The binder, a nanobody, covered a mostly helical surface of the bacterial flagellar protein FliT, where nonpolar patches lay among small polar and acidic side chains.

Target sequence: MIGLLASLLDTYATIDTITETLIDALEQNRFELVDDLVDQRADLIELAGVSLKSLGDVSPEPLPNEVSDALTHLISRDQRLRALIVSAVQANDNQLAQVRGSRARLGSYQVHNPDVPELVDRRG

Starting nanobody: QVQLQESGGGLVQSGGSLRLSCAASRNLFLALFMGWYRQAPGNQRELVASITSGGSTQYVDSVKGRFTISRDIAENTVYLQMNSLNPEDTAVYYCKGLFKDTRTLKSYWGKGTQVTVSS

Structure prediction before any mutation:
């Protein structure tokens, strides 16, 4: 029980450190590590779920205050991270769309795929 | 650049034990996370056990109670004690570390060590 609680809390702290690193990188427009850290974060979140289940098996509801506080903190930081990722994707999409407009199509959208056959059809 | 070197793999009979070691070229207190992954032929690499900078350990259900991850900060080495091995544990085992670097994190993989459990 005490070992499971401490282990879970430490795992949450580890997830939070990765989350903080991601937030800092995104706020500074540094994207090169994002995929790797998102993958690592996902692995740890999955393992934390296993530990949370084990804690529930040994110490049924309610959750200890320390766990509830840590989860509340993680959820808040997760929401911030998600917002930053959405913003970064939108900003990159805008830049990509601008580059595509100036480069590939020059008056009509290229076939391929999402190279916007719909934009061509807007005439009809 | 961090180097991770695994050792201790080999052939063992079902029910037997092996101890894997992962020597790191960088101080382990800079490792936010150290983990053991395994990959059987034709399968995805899966996380098996992890240890955080705080010393906390986590395991997947299939090895819980049989495997123990530990570390020796002084020797810069992470261990995986594998007991009650069965043929389903046969895989290449990889060490992975996530190290703090100034304002970011960097991950590194070892080259892997083969564990083969015979019936």
């Amino acid at each position: 029980m005490i070992g499971l609680l401490a282990s879970l809390l430490d795992t949450y702290a580890t997830i939070d450190t990765i989350t903080e690193t991601l937030i800092d990188a995104l706020e500074q427009n540094r994207f090169e590590l994002v995929d790797d850290l998102v993958d690592q974060r996902a692995d740890l979140i999955e393992l934390a779920g296993v530990s949370l289940k084990s804690l529930g098996d040994v110490s049924p509801e309610p959750l200890p205050n320390e766990v509830s506080d840590a989860l509340t903190h993680l959820i808040s930081r997760d929401q911030r991270l998600r917002a930053l990722i959405v913003s970064a994707v939108q900003a990159n999409d805008n830049q990509l769309a601008q580059v595509r407009g100036s480069r590939a199509r020059l008056g009509s959208y290229q076939v391929h795929n999402p190279d916007v056959p719909e934009l061509v059809d807007r005439r009809g | 650049q961090v180097q991770l070197q695994e050792s201790g793999g080999g052939l063992v009979q079902s029910g037997g034990s092996l101890r894997l070691s992962c020597a790191a070229s960088r101080n382990l207190f800079l490792a936010l996370f150290m983990g053991w992954y395994r990959q059987a032929p034709g399968n995805q690499r899966e996380l098996v056990a992890s240890i955080t900078s705080g010393g906390s350990t986590q395991y997947v259900d299939s090895v819980k109670g049989r495997f123990t991850i530990s570390r020796d900060i002084a020797e810069n080495t992470v261990y995986l004690q594998m007991n009650s091995l069965n043929p389903e544990d046969t895989a290449v085992y990889y060490c992975k570390g996530l190290f703090k670097d100034t304002r970011t994190l960097k991950s590194y993989w070892g080259k892997g060590t083969q564990v083969t459990v015979s019936s």

All structures and binding effects described here were computed, not measured. Residues are numbered sequentially along each chain, without an antibody numbering scheme. Each step made one or two swaps in the parent, meaning the best design up to that point, and was compared with it. Swapped residues always belong to the binder, and the residues they touch belong to the target.

## Step 1: Phe33Trp

Phe33, in CDR1, rested against target Gln40 and Leu44. Replacing it with tryptophan reduced predicted binding, and the starting design remained the parent. The variant could not be placed reliably on the target. The larger ring may have been hard to accommodate in this version of the interface.

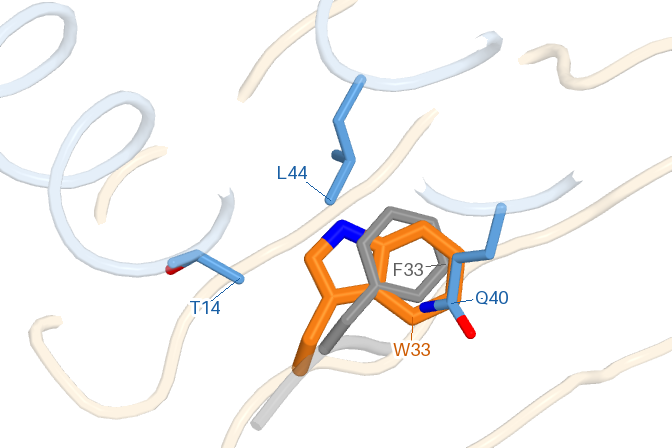
Phe33Trp near target Thr14, Gln40 and Leu44, with the old side chain in gray, the new one in orange and target residues in blue. Here and below, any dashes link polar atoms that lie close in one sampled model; the text follows the consensus of the predictions, so the two can differ.

## Step 2: Ser50Asn and Gly55His

Both positions lay in CDR2, where Ser50 grazed target Leu47 and Gly55 grazed Asp10. The pair was predicted to impair binding severely and was discarded. No dependable binding arrangement emerged. Both swaps added bulk, so crowding or a distorted loop was plausible, but neither could be singled out.

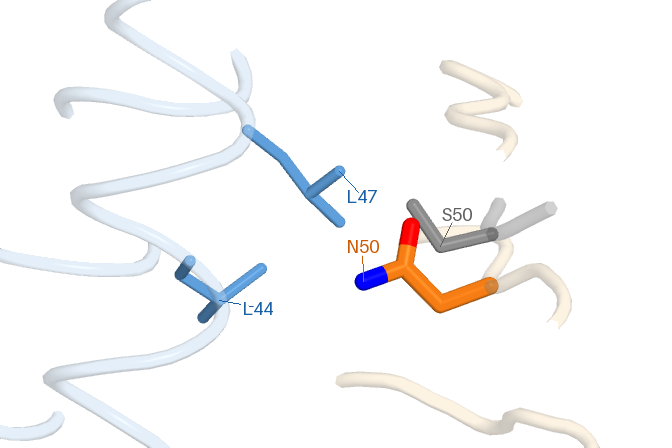
Ser50Asn beside target Leu44 and Leu47.

## Step 3: Ser56Gly and Gln58Ser

In CDR2, Ser56 lay against target Ser7 and Asp10, hydrogen bonding to the latter. Gln58 formed hydrogen bonds with Ser7, Thr11 and Ser51 and touched Leu47. Predicted binding was greatly improved, and this variant became the parent.

Gly56 bonded to Asp10 through its backbone, while Ser58 kept the Thr11 bond and the Leu47 contact. The loop may have settled more comfortably against the helix despite making fewer hydrogen bonds, though the two contributions were not separated.

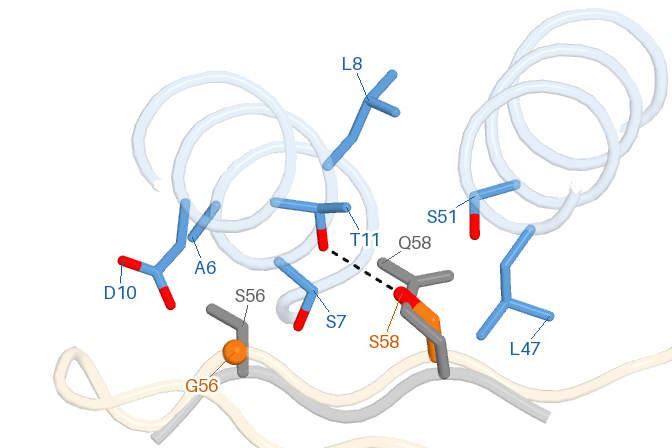
Ser56Gly and Gln58Ser with target Ser7, Asp10, Thr11, Leu47 and Ser51.

## Step 4: Gly54Gln and Leu105Ala

Gly54 of CDR2 only brushed target Asp10, whereas Leu105 of CDR3 covered Ile18, Thr21 and Leu37. Together the swaps reduced predicted binding, and neither was kept. Gln54 leaned on Asp10 and binder Ser107 gained a backbone bond to Asp36, but Ala105 scarcely reached the target and binder Leu32 lost Thr14. Thinner packing may have contributed, although the cause remained uncertain.

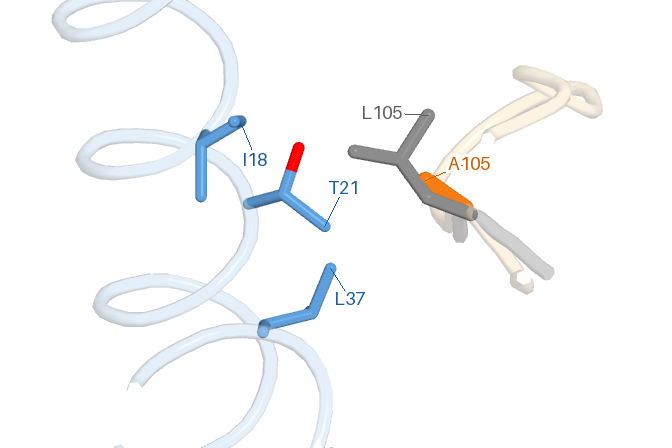
Leu105Ala with target Ile18, Thr21 and Leu37.

## Step 5: Phe33Trp

This swap was now made in the parent carrying Gly56 and Ser58, where Phe33 still touched target Gln40 and Leu44. It was predicted to improve binding and was carried forward.

Trp33 kept both contacts, reached Thr14 and hydrogen bonded to Gln40, whose other hydrogen bond passed from binder Lys96 to Ser107. Tryptophan offers a broader ring and an NH donor, which probably suited this partly polar site. The contrast with step 1 suggested that the benefit depended on the altered CDR2.

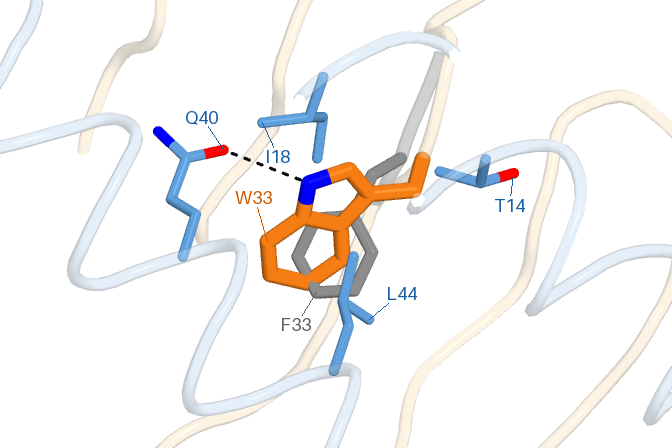
Phe33Trp among target Thr14, Ile18, Gln40 and Leu44.

## Step 6: Leu32Ala and Tyr59Phe

Leu32 of CDR1 sat on target Thr14 and Thr17, while Tyr59 of CDR2 had only glancing contact with Leu47 and Val50. Predicted binding fell sharply, so the parent stood. The model gave no trustworthy placement. Loss of leucine's cover over the threonines was the likelier cause, though removal of the tyrosine hydroxyl could not be excluded.

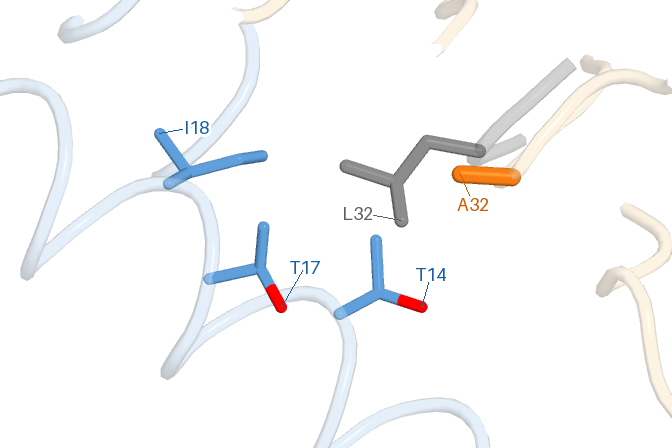
Leu32Ala with target Thr14, Thr17 and Ile18.

## Step 7: Gly56Leu and Ser58Thr

The backbone of Gly56 bonded to target Asp10, and Ser58 bonded to Thr11 and Ser51 while touching Leu47. These swaps were predicted to impair binding greatly and were dropped. The variant's position on the target was uncertain. A branched, nonpolar leucine may have fitted poorly beside Asp10, but it was not tested alone.

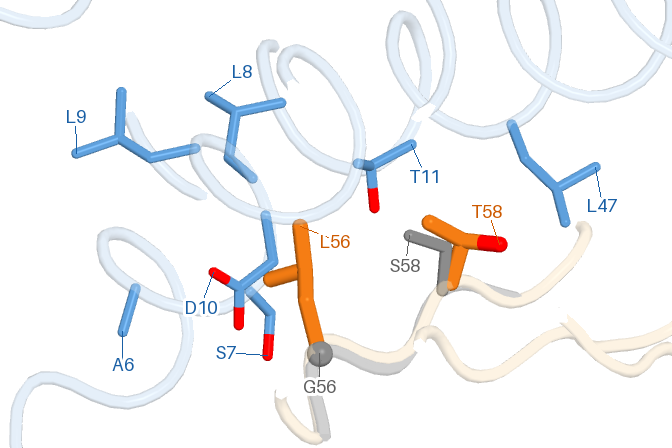
Gly56Leu and Ser58Thr, laid onto the parent's pose, near target Ser7, Asp10, Thr11 and Leu47.

## Step 8: Leu32Tyr and Gly55His

Leu32 contacted target Thr14 and Thr17, and Gly55 lay at the fringe of Asp10. A large reduction in predicted binding followed, and the parent was retained.

Tyr32 held only Thr17, and His55 remained marginal. Binder Leu105 gained Ile18, but Trp33 and Ser107 lost their hydrogen bonds to Gln40, and Leu98 left Leu37. The tyrosine may have unsettled this cluster, although His55, also present in step 2, was equally suspect.

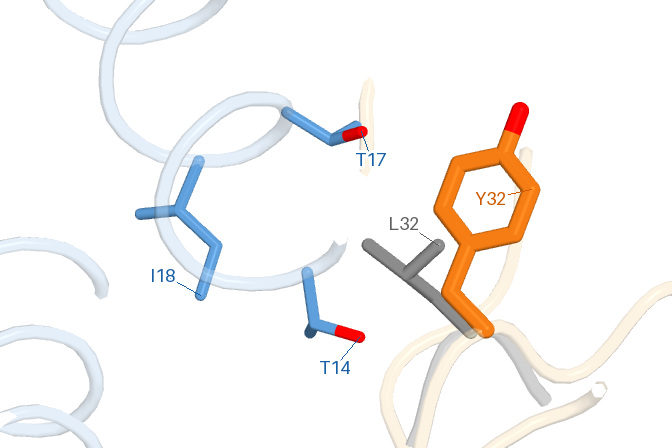
Leu32Tyr with target Thr14, Thr17 and Ile18.

## Step 9: Thr52Ile

Thr52, in CDR2, made light contact with target Asp10, Thr11 and Thr14. Isoleucine reduced predicted binding markedly and was not adopted. No convincing complex was obtained. Isoleucine is a carbon longer than threonine and may have been too large for the space beside the helix.

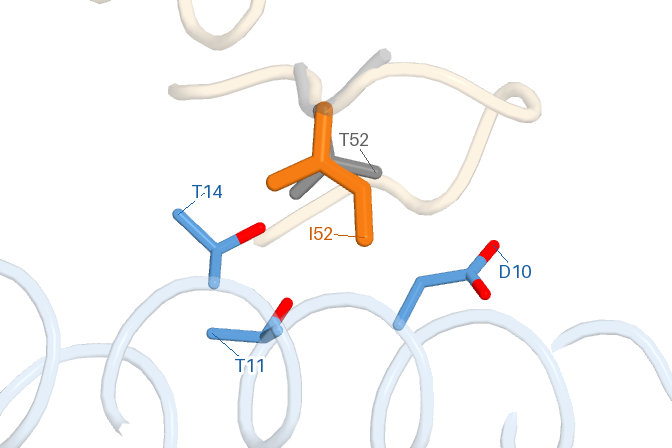
Thr52Ile, laid onto the parent's pose, beside target Asp10, Thr11 and Thr14.

## Step 10: Phe29Ser and Leu98Ser

Phe29 of CDR1 had no lasting contact with the target, while Leu98 of CDR3 pressed against Ile18, Leu37 and Gln40. Predicted binding was improved, and both swaps entered the parent.

Ser29 stayed clear of the target, and Ser98 hydrogen bonded to Gln40. Binder Leu32 and Leu105 now reached Ile18, while Lys96 lost its packing against Gln40 and Ser107 its bond to it. Serine may have supplied a polar partner and made room for the neighboring leucines, but an indirect effect of Ser29 was also possible.

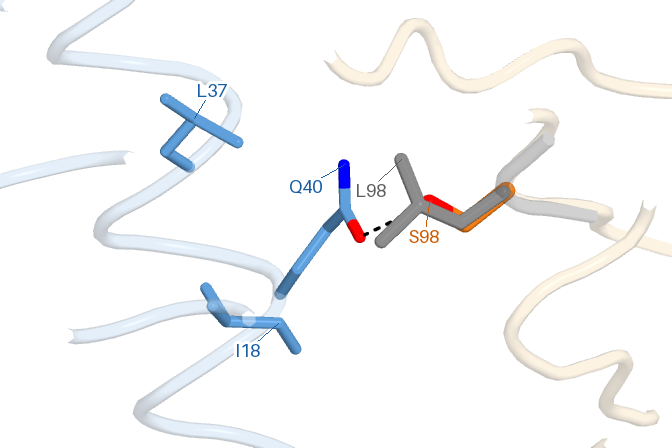
Leu98Ser with target Ile18, Leu37 and Gln40.

## Step 11: Lys96Arg and Ser107Asp

In CDR3, Lys96 skimmed target Asp36, Gln40 and Asp43, while Ser107 bonded to Asp36 through both backbone and side chain and touched Gln40. The swaps left predicted binding essentially unchanged and were not kept. Arg96 formed salt bridges with Asp36 and Asp43, but Asp107 gave up the hydrogen bonds and put a negative charge beside Asp36. Attraction and repulsion may have cancelled.

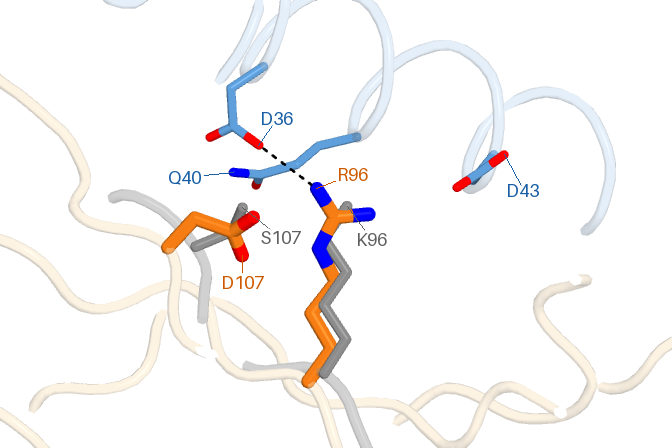
Lys96Arg and Ser107Asp facing target Asp36, Gln40 and Asp43.

## Step 12: Tyr59Arg and Leu105Ser

Tyr59 brushed target Leu47 and Val50, and Leu105 lay over Ile18, Thr21 and Leu37. Predicted binding was about the same, and the parent stayed. Arg59 remained peripheral and Ser105 made only faint contacts. Binder Ser58 gained a bond to Ser51, while Thr52 lost its bond to Asp10. The contacts did not explain why losing the leucine cost so little, and the result cautioned against blaming Ala105 alone for step 4.

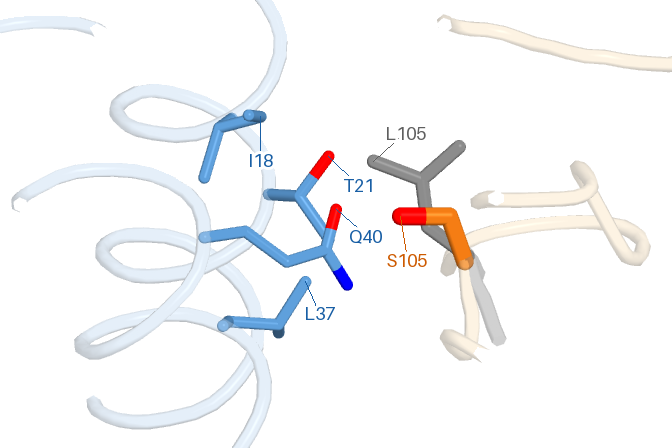
Leu105Ser with target Ile18, Thr21, Leu37 and Gln40.

## Step 13: Ser58Thr and Lys106Ile

Ser58 bonded to target Thr11 and touched Leu47, while Lys106 of CDR3 barely met Asp36 and Gln40. There was no clear change in predicted binding, and both swaps were set aside. Thr58 kept Leu47 without the hydrogen bond, Ile106 grazed Leu33, and binder Val60 lost target Leu47. Tolerance of threonine here pointed toward Leu56 as the problem in step 7, although the parents differed.

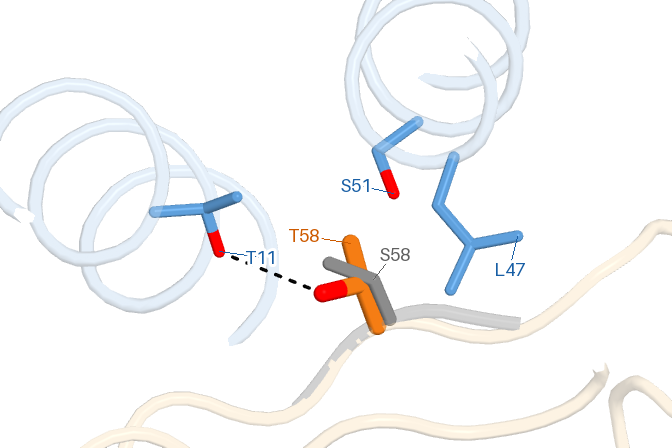
Ser58Thr with target Thr11, Leu47 and Ser51.

## Step 14: Gly56Asn and Arg103Tyr

Gly56 made its backbone bond to target Asp10, and Arg103 of CDR3 lay loosely near Arg30. Predicted binding was effectively unchanged, leaving the parent in place. Asn56 rested on Ser7 and Asp10 without that bond, and Tyr103 hardly touched Arg30. Asparagine is polar and readily adopts backbone shapes typical of glycine, which may explain its tolerance. Removing the like charge near Arg30 brought no evident gain in this pairing.

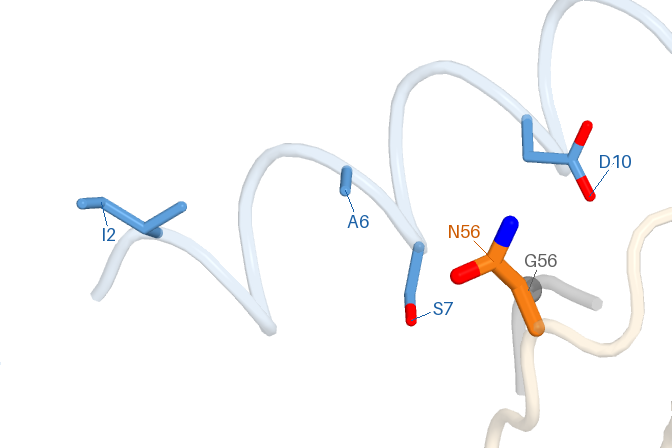
Gly56Asn near target Ile2, Ala6, Ser7 and Asp10.

## Step 15: Thr52Val

In this parent, Thr52 hydrogen bonded to target Asp10 and touched Thr14. Valine was predicted to bind about as well and was not taken forward. It nestled against Asp10, Thr11 and Thr14. Because valine matches threonine in shape but lacks the hydroxyl, size appeared to matter more than the bond, consistent with the isoleucine result in an earlier parent.

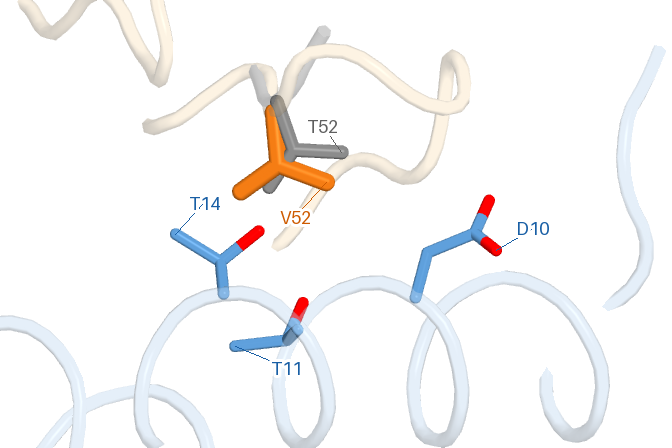
Thr52Val with target Asp10, Thr11 and Thr14.

## Step 16: Gly54Leu

Gly54 had slight contact with target Ile2 and Asp10. Leucine made little difference to predicted binding, so glycine was kept. Leu54 lay against Asp10, while binder Thr52 traded its Asp10 bond for simple packing and lost Thr14. The position seemed to have room for a side chain, with the added contact perhaps offset by those losses.

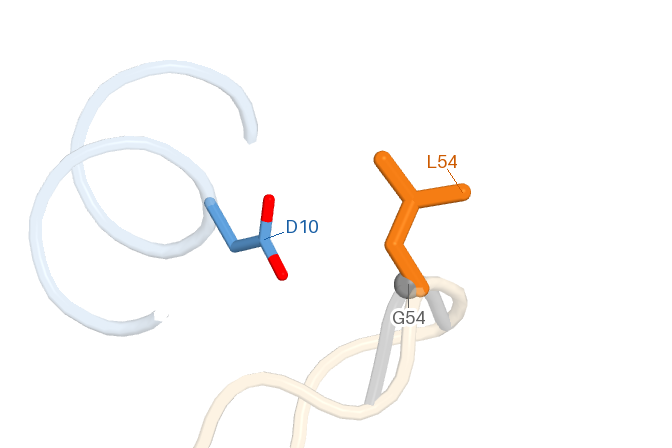
Gly54Leu beside target Asp10.

## Step 17: Ser58Phe and Tyr59Leu

Ser58 engaged target Thr11 and Leu47, and Tyr59 skirted Leu47 and Val50. The double swap was predicted to impair binding and was rejected. Phe58 contacted Leu47 and Val50 but could not bond to Thr11, Leu59 made no stable contact, and binder Val60 lost target Leu47. Since Thr58 had been tolerated with similar losses, the bulky ring or the change at position 59 was the more likely cause.

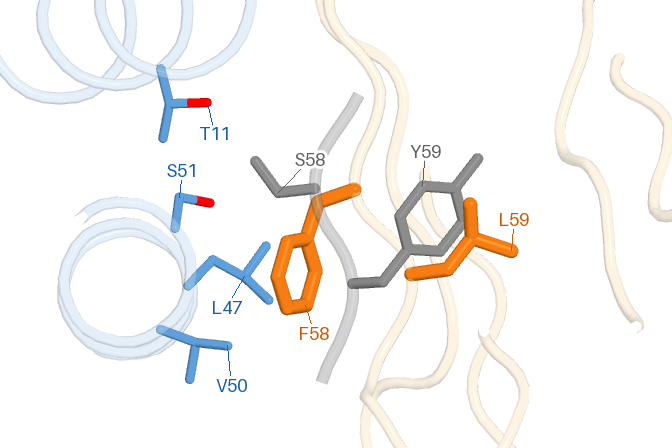
Ser58Phe and Tyr59Leu with target Thr11, Leu47, Val50 and Ser51.

## Step 18: Ser58Gln and Thr102Glu

Ser58 again started from its contacts with target Thr11 and Leu47, while Thr102 of CDR3 had no persistent partner. Predicted binding was largely unchanged, and the parent was retained. Gln58 bonded to Thr11, Ser51 and the backbone of Ser7, Glu102 stayed off the target, and binder Val60 lost target Leu47. The extra bonds brought no net benefit. Tolerance of the original glutamine hinted that Gly56 had mattered more in step 3, without proving it.

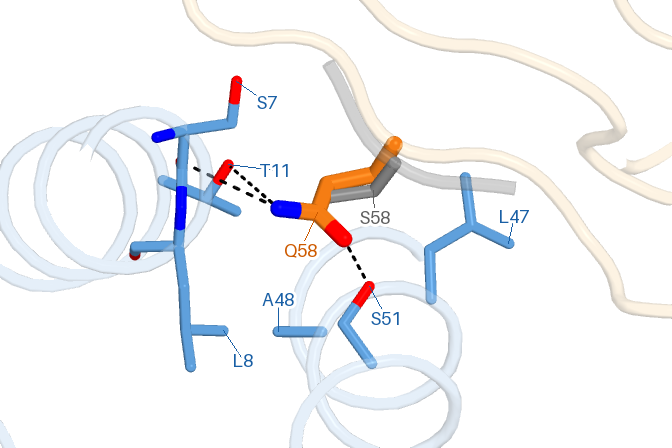
Ser58Gln with target Ser7, Thr11, Leu47 and Ser51.

## The resulting design

The best design came from step 10 and carried Phe29Ser, Phe33Trp, Ser56Gly, Gln58Ser and Leu98Ser. Its predicted binding was greatly improved over the start, and its interface was modelled with confidence.

Final nanobody: QVQLQESGGGLVQSGGSLRLSCAASRNLSLALWMGWYRQAPGNQRELVASITSGGGTSYVDSVKGRFTISRDIAENTVYLQMNSLNPEDTAVYYCKGSFKDTRTLKSYWGKGTQVTVSS

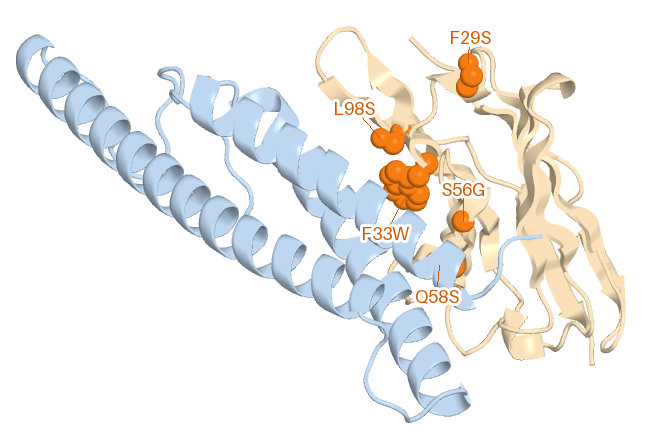
The whole final complex, with the target in pale blue, the binder in pale orange and side chains that differ from the start as orange spheres.

## What the predictions favored

At the center, the predictions favored binder Leu32 over target Thr14, Thr17 and Ile18, and tryptophan at position 33, once CDR2 had been altered, spanning Thr14, Gln40 and Leu44. In CDR3, small hydroxyl side chains at 98 and 107 paired with target Gln40 and Asp36. Binder Leu105 covered the adjoining nonpolar patch but appeared replaceable. Framework Tyr37, Leu47, Val60 and Lys64, never varied, contacted target Asp43, Leu47 and Ser54.

Along target Ser7, Asp10 and Thr11, the predictions favored a compact CDR2, with threonine or valine at 52, glycine or asparagine at 56, and a polar serine, threonine or glutamine at 58. They argued against isoleucine at 52. On the weaker evidence of paired swaps, they also disfavored alanine or tyrosine at 32, asparagine at 50, histidine at 55, leucine at 56, phenylalanine at 58 and possibly an acid facing target Asp36. Overall, fit appeared to count for more than added hydrogen bonds.